# Antibody variants against a Methylobacterium DUF1488 protein

The binder, an antibody Fv, covers a surface of loops and neighboring strands on a DUF1488 domain-containing protein from Methylobacterium. The loops are rich in arginine and aspartate, and several hydrophobic side chains lie among and beside them.

Target sequence: MPLAHNRFDDPHIDRATSEHIRFSMTDGQRIVAGRVPIAALRARFDGSDADALALYGRCREAVEAAASRKFDRVGAPDAMVDLDTEDLAGDAA

Starting design: VH: QVQLVQSGAEVKKPGSSVKVSCKASGGNFSEFISHWVRQAPGQGLEYLGYIIPPSDYVNYNEKFKGRVTITADKSTSTAYMELSSLRSEDTAVYYCARTAVGPGDDSIDYWGQGTMVTVSS VL: DVVMTQSPLSLPVTLGQPASISCRSSQSLVDSGGNTYLYWFQQRPGQSPRRLIYKVSNRDSGVPDRFSGSGSGTDFTLKISRVEAEDVGVYYCMQDLKDPPTFGQGTKLEIK

Folding the sequences together gives this model.
Amino acid sequence: MPLAHNRFDDPHIDRATSEHIRFSMTDGQRIVAGRVPIAALRARFDGSDADALALYGRCREAVEAAASRKFDRVGAPDAMVDLDTEDLAGDAA
Amino acid sequence: QVQLVQSGAEVKKPGSSVKVSCKASGGNFSEFISHWVRQAPGQGLEYLGYIIPPSDYVNYNEKFKGRVTITADKSTSTAYMELSSLRSEDTAVYYCARTAVGPGDDSIDYWGQGTMVTVSS
Amino acid sequence: DVVMTQSPLSLPVTLGQPASISCRSSQSLVDSGGNTYLYWFQQRPGQSPRRLIYKVSNRDSGVPDRFSGSGSGTDFTLKISRVEAEDVGVYYCMQDLKDPPTFGQGTKLEIK
Repeated sequence: MPLAHNRFDDPHIDRATSEHIRFSMTDGQRIVAGRVPIAALRARFDGSDADALALYGRCREAVEAAASRKFDRVGAPDAMVDLDTEDLAGDAA
Repeated sequence: QVQLVQSGAEVKKPGSSVKVSCKASGGNFSEFISHWVRQAPGQGLEYLGYIIPPSDYVNYNEKFKGRVTITADKSTSTAYMELSSLRSEDTAVYYCARTAVGPGDDSIDYWGQGTMVTVSS
Repeated sequence: DVVMTQSPLSLPVTLGQPASISCRSSQSLVDSGGNTYLYWFQQRPGQSPRRLIYKVSNRDSGVPDRFSGSGSGTDFTLKISRVEAEDVGVYYCMQDLKDPPTFGQGTKLEIK
């Protein structure tokens, strides 16, 4: 199943790196963790906002779509869908 | 079938802390949302909080914020709930529970056996 | 928090007769997609709670068809068409739309 939004999720700044937003999604059977660089969000989605979480909130649908596409292609190695700038470009499946 | 097995009963003094464990078998606990609920003797159910282990996200009921800590150890498929500064009104059975995330099953659907915590002087 | 109010709190029933438990929420439990996050649990004496009904009216696997749920918005009902001895216990409604999830006070069903 493709990944969908997890209604229990609350995206947050990754404490380990301070440079990513952590989030989670579901395939209807399990929870799948995701991570996206803040710099990638700013570069892709006109990120002049000072607040990275606010930017994520405006871009959530696009970020989750990219995570779903990447999960379908490579799964979640290291228990995470780890996005980069190219993943956010919206390449065709 | 997934089963949730909790640690044994505890007797604690006021002012101390208790840490209850909840081990999942028959599945990877890190793939599920883990909830904690308590029930004082002869009383109803009261929600404490939840953890989403894959994203390290934890949410607490505001009533218990500052006294409850919920964690998970993905390598052992075990969730933990620690309650500090115990009072006699914290005497209760503490349950862990999980959310099945499937078609139509998007809330609590499995419960552990419960852990009795008795707080007495 | 969303307040969940059950009635009655004590429900003595004759074996084989119907039972009905009401649950009212202080806020609508319907999300923007039309899903209603109202759930029913059964707690038999000495046991952990068991989910009976999810999203208002859907029986969980293994739940007898004498149990049914109904309602909308803020008013919900659990019905047992013919009470059996094994139905003794406490029944809770729960909402899981607004954080934190909250439970009704419970309805103790007894055989009289």

On the target, the loop portion comprises Asn6 through Asp10, His12, Arg15, Gly28 through Arg30, and Ala79. The strands supply Arg22 through Ser24, Thr26, Ile31 and Ala33. Numbering runs sequentially along each chain and follows no antibody scheme.

All structures and binding effects here are predicted by a model, and none is an experimental result. Each round makes one mutation in the template, the best design so far, and is judged against it.

## Round 1: heavy-chain Val101 to Phe

With heavy-chain Val101 to Phe, predicted binding is much stronger. The starting design cannot be placed reliably on the target, so the valine has no contacts to compare. The phenylalanine, in CDR-H3, rests against target Thr26, Gly28 and Ile31, and its broad ring plausibly gives the loop a hydrophobic anchor that valine is too short to provide. This variant becomes the template.

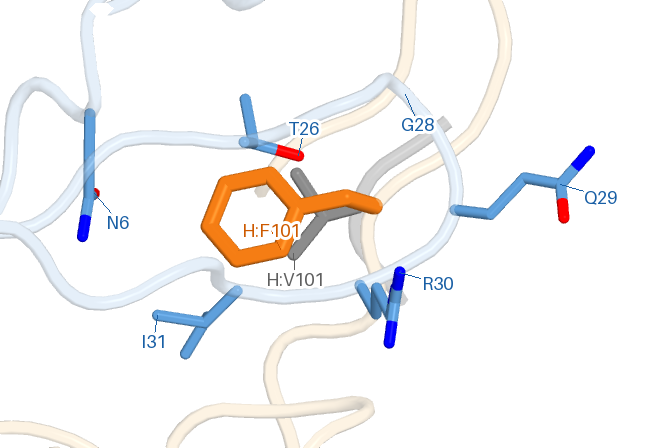
Heavy-chain Val101 to Phe, with the old side chain in gray, the new one in orange, and target residues including Thr26, Gly28 and Ile31 in blue. Only one of the repeated predictions is pictured each time, with dashes for its possible hydrogen bonds; a bond that most other predictions lack is treated as absent in the text.

## Round 2: heavy-chain Ser30 to Ile

Heavy-chain Ser30 to Ile is expected to hurt. The serine, in CDR-H1, shares a backbone-to-backbone hydrogen bond with target Ile31. The isoleucine makes no lasting contact, and the bond passes to heavy-chain Glu31. A bulky, branched side chain may shift the loop without adding any packing of its own, and Ser30 stays.

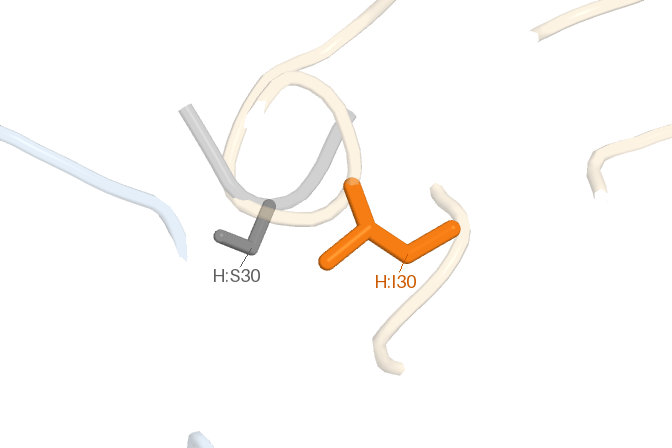
Heavy-chain Ser30 to Ile, with no target residue near enough to be drawn.

## Round 3: heavy-chain Glu31 to Arg

Heavy-chain Glu31 to Arg is computed to be unfavorable. The CDR-H1 glutamate only grazes target Gln29, Arg30 and Ile31. The arginine lies against Arg30 and forms a backbone hydrogen bond with Ile31, but it also brings two positive charges together. Repulsion probably outweighs the added contact, and the template keeps its glutamate.

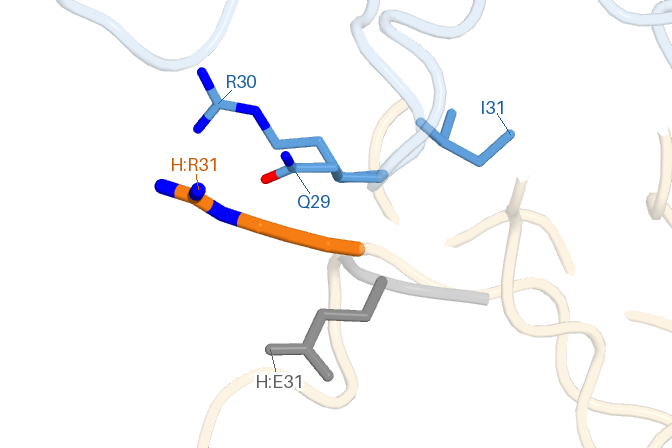
Heavy-chain Glu31 to Arg beside target Gln29, Arg30 and Ile31.

## Round 4: light-chain Tyr37 to Trp

Light-chain Tyr37 to Trp is predicted to be very harmful. The CDR-L1 tyrosine lies against target Arg7, a common pairing for an aromatic ring. With tryptophan, the model finds no dependable arrangement of the complex. The larger ring may not fit, though there are no contacts to confirm this. Tyr37 is retained.

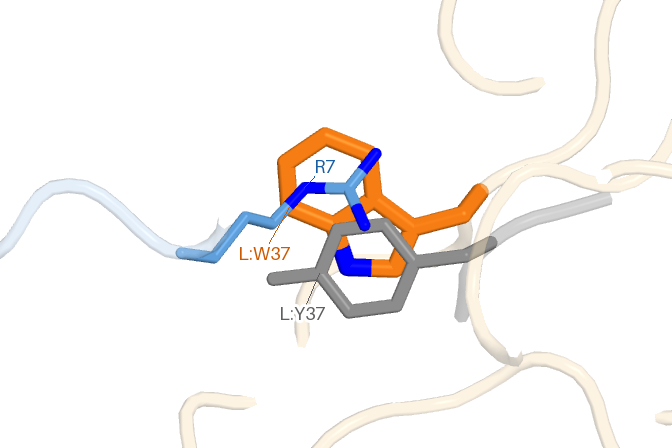
Light-chain Tyr37 to Trp next to target Arg7.

## Round 5: light-chain Asp96 to Thr

After light-chain Asp96 to Thr, predicted binding is much weaker. The aspartate, in CDR-L3, holds target Arg7 through a salt bridge and a backbone hydrogen bond. Threonine keeps the backbone bond, replaces the salt bridge with a hydrogen bond and touches target Phe8. Elsewhere, heavy-chain Glu31 gains a salt bridge to target Arg30 and a backbone bond to Ile31. These gains apparently cannot make up for the negative charge lost at this spot, so Asp96 stays.

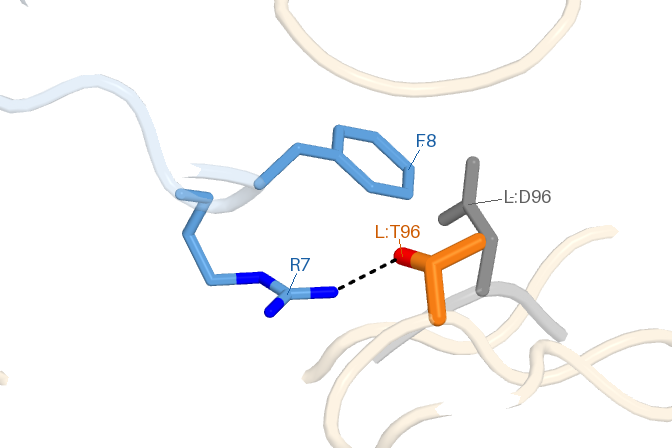
Light-chain Asp96 to Thr with target Arg7 and Phe8.

## Round 6: heavy-chain Tyr50 to Val

Heavy-chain Tyr50 to Val is predicted to be harmful. This CDR-H2 tyrosine both packs against target Phe8 and hydrogen bonds to its backbone, while valine is short, lacks a hydroxyl and does neither. Heavy-chain His35 and Thr99 now meet Phe8, and heavy-chain Tyr57 meets target Asp9, but these seem to be poor substitutes. The mutation is dropped.

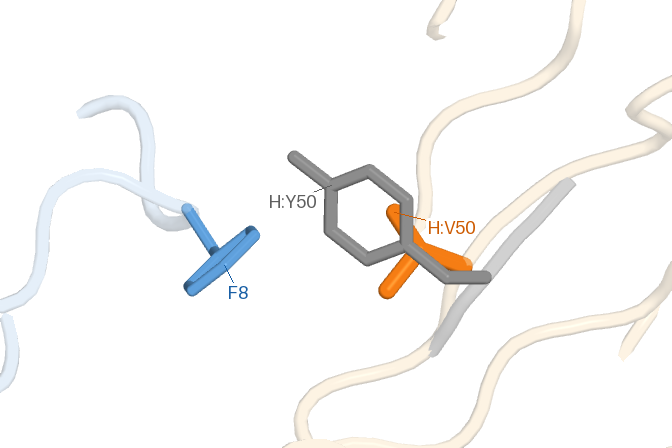
Heavy-chain Tyr50 to Val alongside target Phe8.

## Round 7: heavy-chain Phe101 to Asn

Heavy-chain Phe101 to Asn gives weaker predicted binding. Where the ring covers target Thr26, Gly28 and Ile31, the small, polar asparagine merely brushes Gly28 and Gln29. Other heavy-chain residues gain contacts: Glu31 bonds to the backbone of target Ile31, Pro54 meets Ala33, and Tyr57 meets Asp9. With both valine and asparagine ranking below phenylalanine, the position appears to need a large nonpolar surface. Phe101 stays.

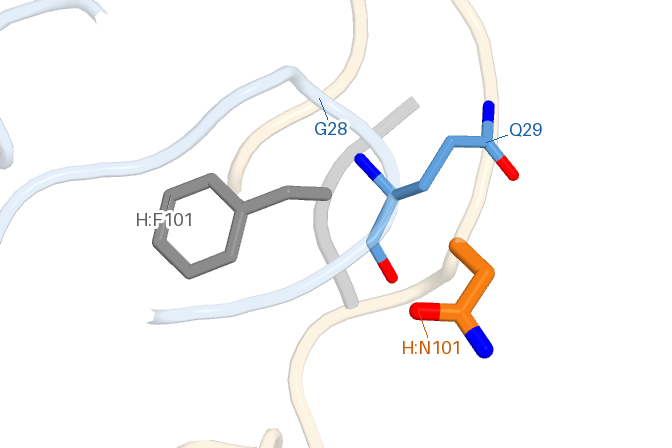
Heavy-chain Phe101 to Asn near target Gly28 and Gln29, with the old binder laid onto the new pose.

## Round 8: heavy-chain Tyr57 to Leu

Heavy-chain Tyr57 to Leu is expected to hurt badly. The CDR-H2 tyrosine leans on target Asp10 and hydrogen bonds to it, whereas the leucine variant has no trustworthy placement on the target. Leucine offers no polar group to an acidic neighbor, which may explain the loss, although the roles of ring and hydroxyl are not separated here. The template is unchanged.

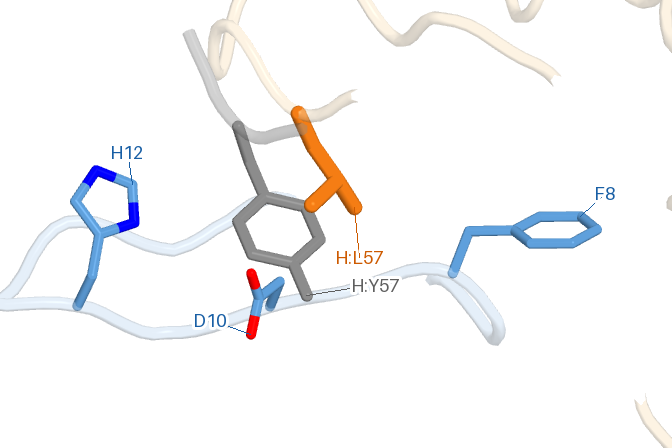
Heavy-chain Tyr57 to Leu with target Phe8, Asp10 and His12.

## Round 9: light-chain Asp96 to Val

Light-chain Asp96 to Val is computed to be strongly unfavorable. Valine preserves the backbone hydrogen bond to target Arg7 and contacts Phe8, and heavy-chain Glu31 gains its backbone bond to target Ile31. The salt bridge to Arg7 is again missing. Polar threonine and nonpolar valine both fare poorly, which points to the lost charge, though their shared branched shape could also contribute. Asp96 is kept.

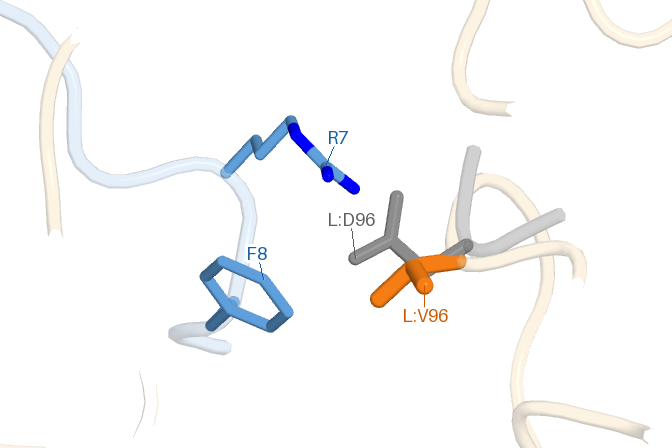
Light-chain Asp96 to Val beside target Arg7 and Phe8.

## Round 10: heavy-chain Phe32 to Met

With heavy-chain Phe32 to Met, predicted binding is far weaker. The phenylalanine makes only glancing contact with target Ile31, yet the methionine variant yields no reliable complex. Direct contacts do not explain this, and the ring may instead support the shape of CDR-H1. Phe32 remains.

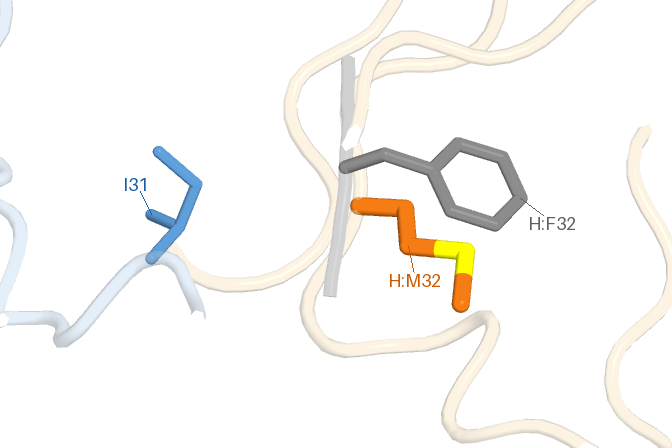
Heavy-chain Phe32 to Met near target Ile31.

## Round 11: heavy-chain Gly102 to Tyr

Heavy-chain Gly102 to Tyr is predicted to be highly harmful. Both residues only skim target Gly28, so the contacts offer no explanation. Glycine permits backbone angles that are difficult for other residues, and CDR-H3 may need that freedom to position the adjacent Phe101. The template keeps its glycine.

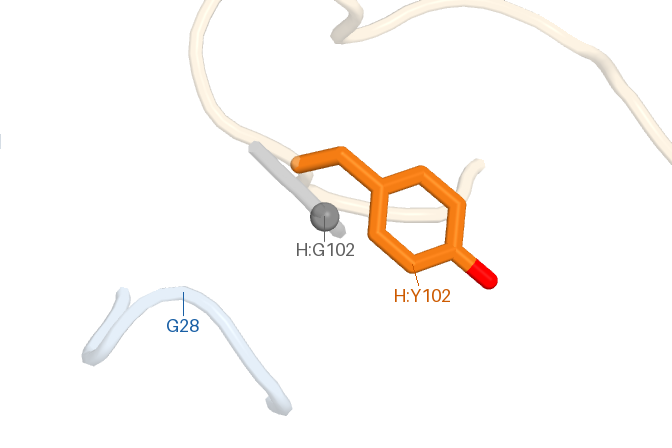
Heavy-chain Gly102 to Tyr next to target Gly28.

## Round 12: heavy-chain Tyr50 to Asn

Heavy-chain Tyr50 to Asn is expected to hurt greatly. The tyrosine's grip on target Phe8 gives way to a complex too uncertain to interpret. Asparagine can form hydrogen bonds, but it probably cannot reach as far. Together with the valine result, this suggests that the position needs tyrosine's length and ring, and Tyr50 stays.

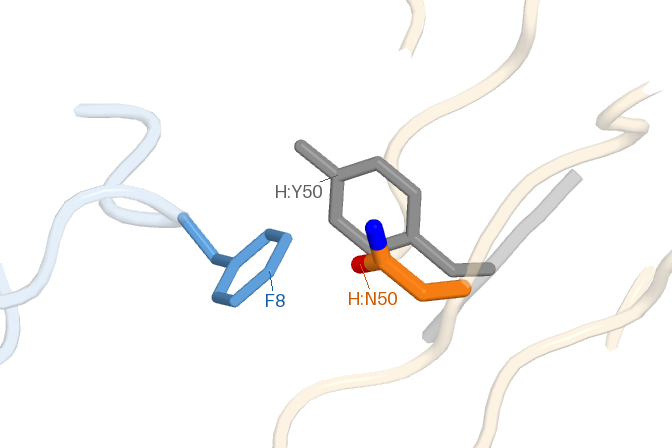
Heavy-chain Tyr50 to Asn with target Phe8.

## Round 13: heavy-chain Ser107 to Ile

Heavy-chain Ser107 to Ile is computed to be unfavorable. The CDR-H3 serine scarcely reaches target Arg7. Isoleucine settles against target Phe8, as heavy-chain Phe101 now does too, while heavy-chain Asp106 stops packing against Arg7. The added bulk may rearrange the loop at a cost greater than the new hydrophobic contact repays. Ser107 is retained.

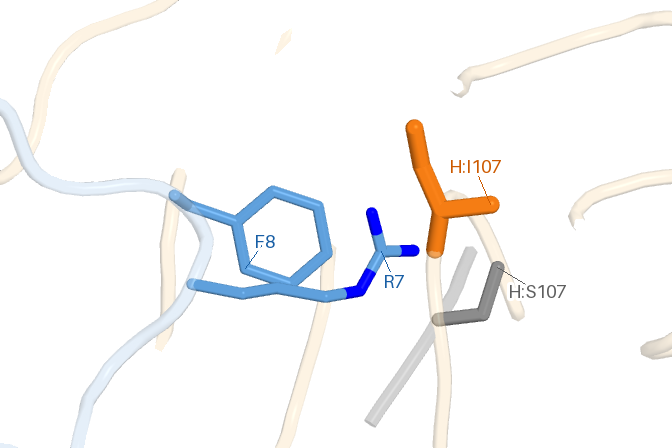
Heavy-chain Ser107 to Ile beside target Arg7 and Phe8.

## Round 14: light-chain Asp99 to Arg

Light-chain Asp99 to Arg is predicted to be helpful. The CDR-L3 aspartate has no persistent contact with the target. Arginine hydrogen bonds to the backbone of target Arg7, Phe8 and Asp9, lies against Phe8 and forms a salt bridge with Asp10. Light-chain Tyr39 also gains a hydrogen bond to target Arg7.

A long, positive side chain with several hydrogen-bond donors seems well matched to this loop's backbone carbonyls and acidic residues. Arg99 joins heavy-chain Phe101 in the template.

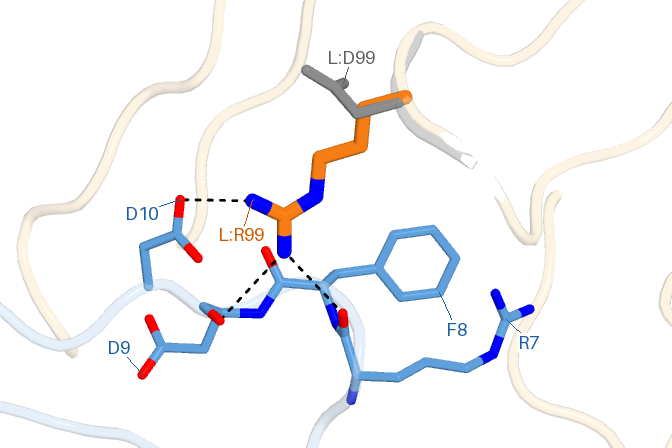
Light-chain Asp99 to Arg with target Arg7, Phe8, Asp9 and Asp10.

## Round 15: heavy-chain Pro54 to Ile

Heavy-chain Pro54 to Ile is expected to help. The CDR-H2 proline makes a backbone hydrogen bond with target Arg22 and rests on Ile31. Isoleucine keeps both and extends to Ala33 and Ala79, while heavy-chain Tyr57 gains contact with target His12. Target Arg7 loses its packing with heavy-chain Asp106 and its hydrogen bond with light-chain Tyr39. Fuller coverage of the nonpolar patch appears to outweigh those losses, and Ile54 is carried forward.

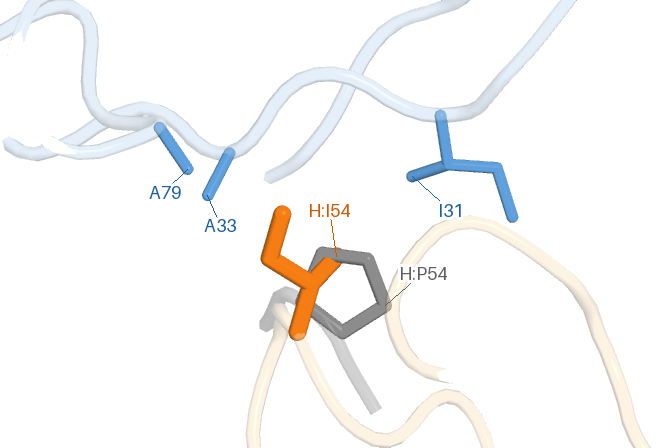
Heavy-chain Pro54 to Ile with target Ile31, Ala33 and Ala79.

## Round 16: heavy-chain Asp106 to Met

Heavy-chain Asp106 to Met is predicted to be harmless, ranking about level with the template. The CDR-H3 aspartate forms a salt bridge with target Arg7, whereas methionine lies across Asn6, Phe8, Thr26 and Ile31. Heavy-chain Tyr57 also loses its contact with target His12. The new packing seems roughly to balance what is lost, and the template keeps Asp106.

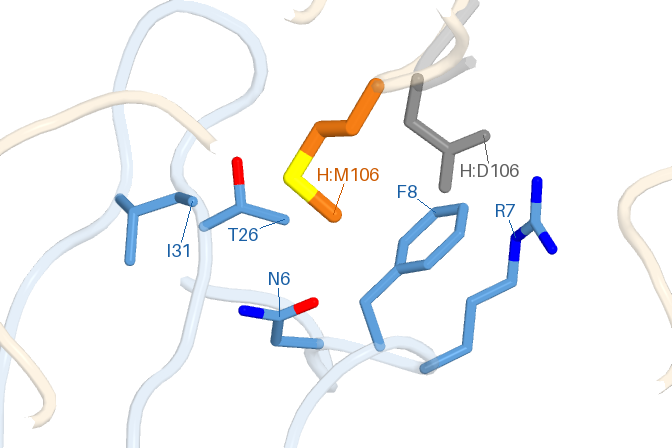
Heavy-chain Asp106 to Met among target Asn6, Arg7, Phe8, Thr26 and Ile31.

## The final design

The best design carries heavy-chain Val101 to Phe, light-chain Asp99 to Arg and heavy-chain Pro54 to Ile. Its predicted binding is much stronger than that of the starting design, and its interface is modelled with confidence.

Final sequence: VH: QVQLVQSGAEVKKPGSSVKVSCKASGGNFSEFISHWVRQAPGQGLEYLGYIIPISDYVNYNEKFKGRVTITADKSTSTAYMELSSLRSEDTAVYYCARTAFGPGDDSIDYWGQGTMVTVSS VL: DVVMTQSPLSLPVTLGQPASISCRSSQSLVDSGGNTYLYWFQQRPGQSPRRLIYKVSNRDSGVPDRFSGSGSGTDFTLKISRVEAEDVGVYYCMQDLKRPPTFGQGTKLEIK

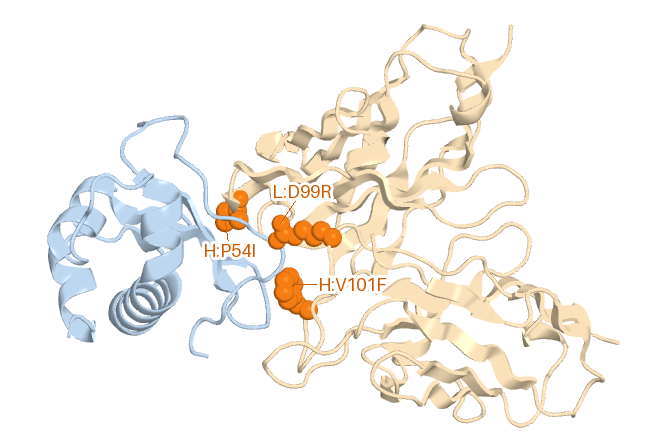
The whole final complex, with the target in pale blue, the binder in pale orange and the side chains that differ from the start as orange spheres.

## What this target wants from a binder

Around target Ile31, the predictions favor substantial nonpolar side chains. In the final complex, heavy-chain Phe101 covers target Gly28 through Ile31, and heavy-chain Ile54 reaches from Ile31 to Ala33 and Ala79. Heavy-chain Ile33 and Ile52, which are never varied, touch both Ile31 and Phe8 of the target.

Along target Arg7 through Asp10, they favor complementary charges flanked by tyrosines. Light-chain Asp96 pairs with Arg7, and light-chain Arg99 pairs with Asp10 while bonding to the loop's backbone. Light-chain Tyr37 and heavy-chain Tyr50 and Tyr57 lie against Arg7, Phe8 and Asp10, respectively. Heavy-chain Glu31 and the untested Asp56 add salt bridges to target Arg30 and Arg15, while heavy-chain position 106 accepts either aspartate or methionine.

The predictions argue against placing a positive charge beside target Arg30, removing the charge of light-chain Asp96, shrinking the two heavy-chain tyrosines or enlarging the light-chain one. They also favor keeping heavy-chain positions 30, 102 and 107 small and leaving heavy-chain Phe32 in place, even though these residues offer the target little side-chain contact.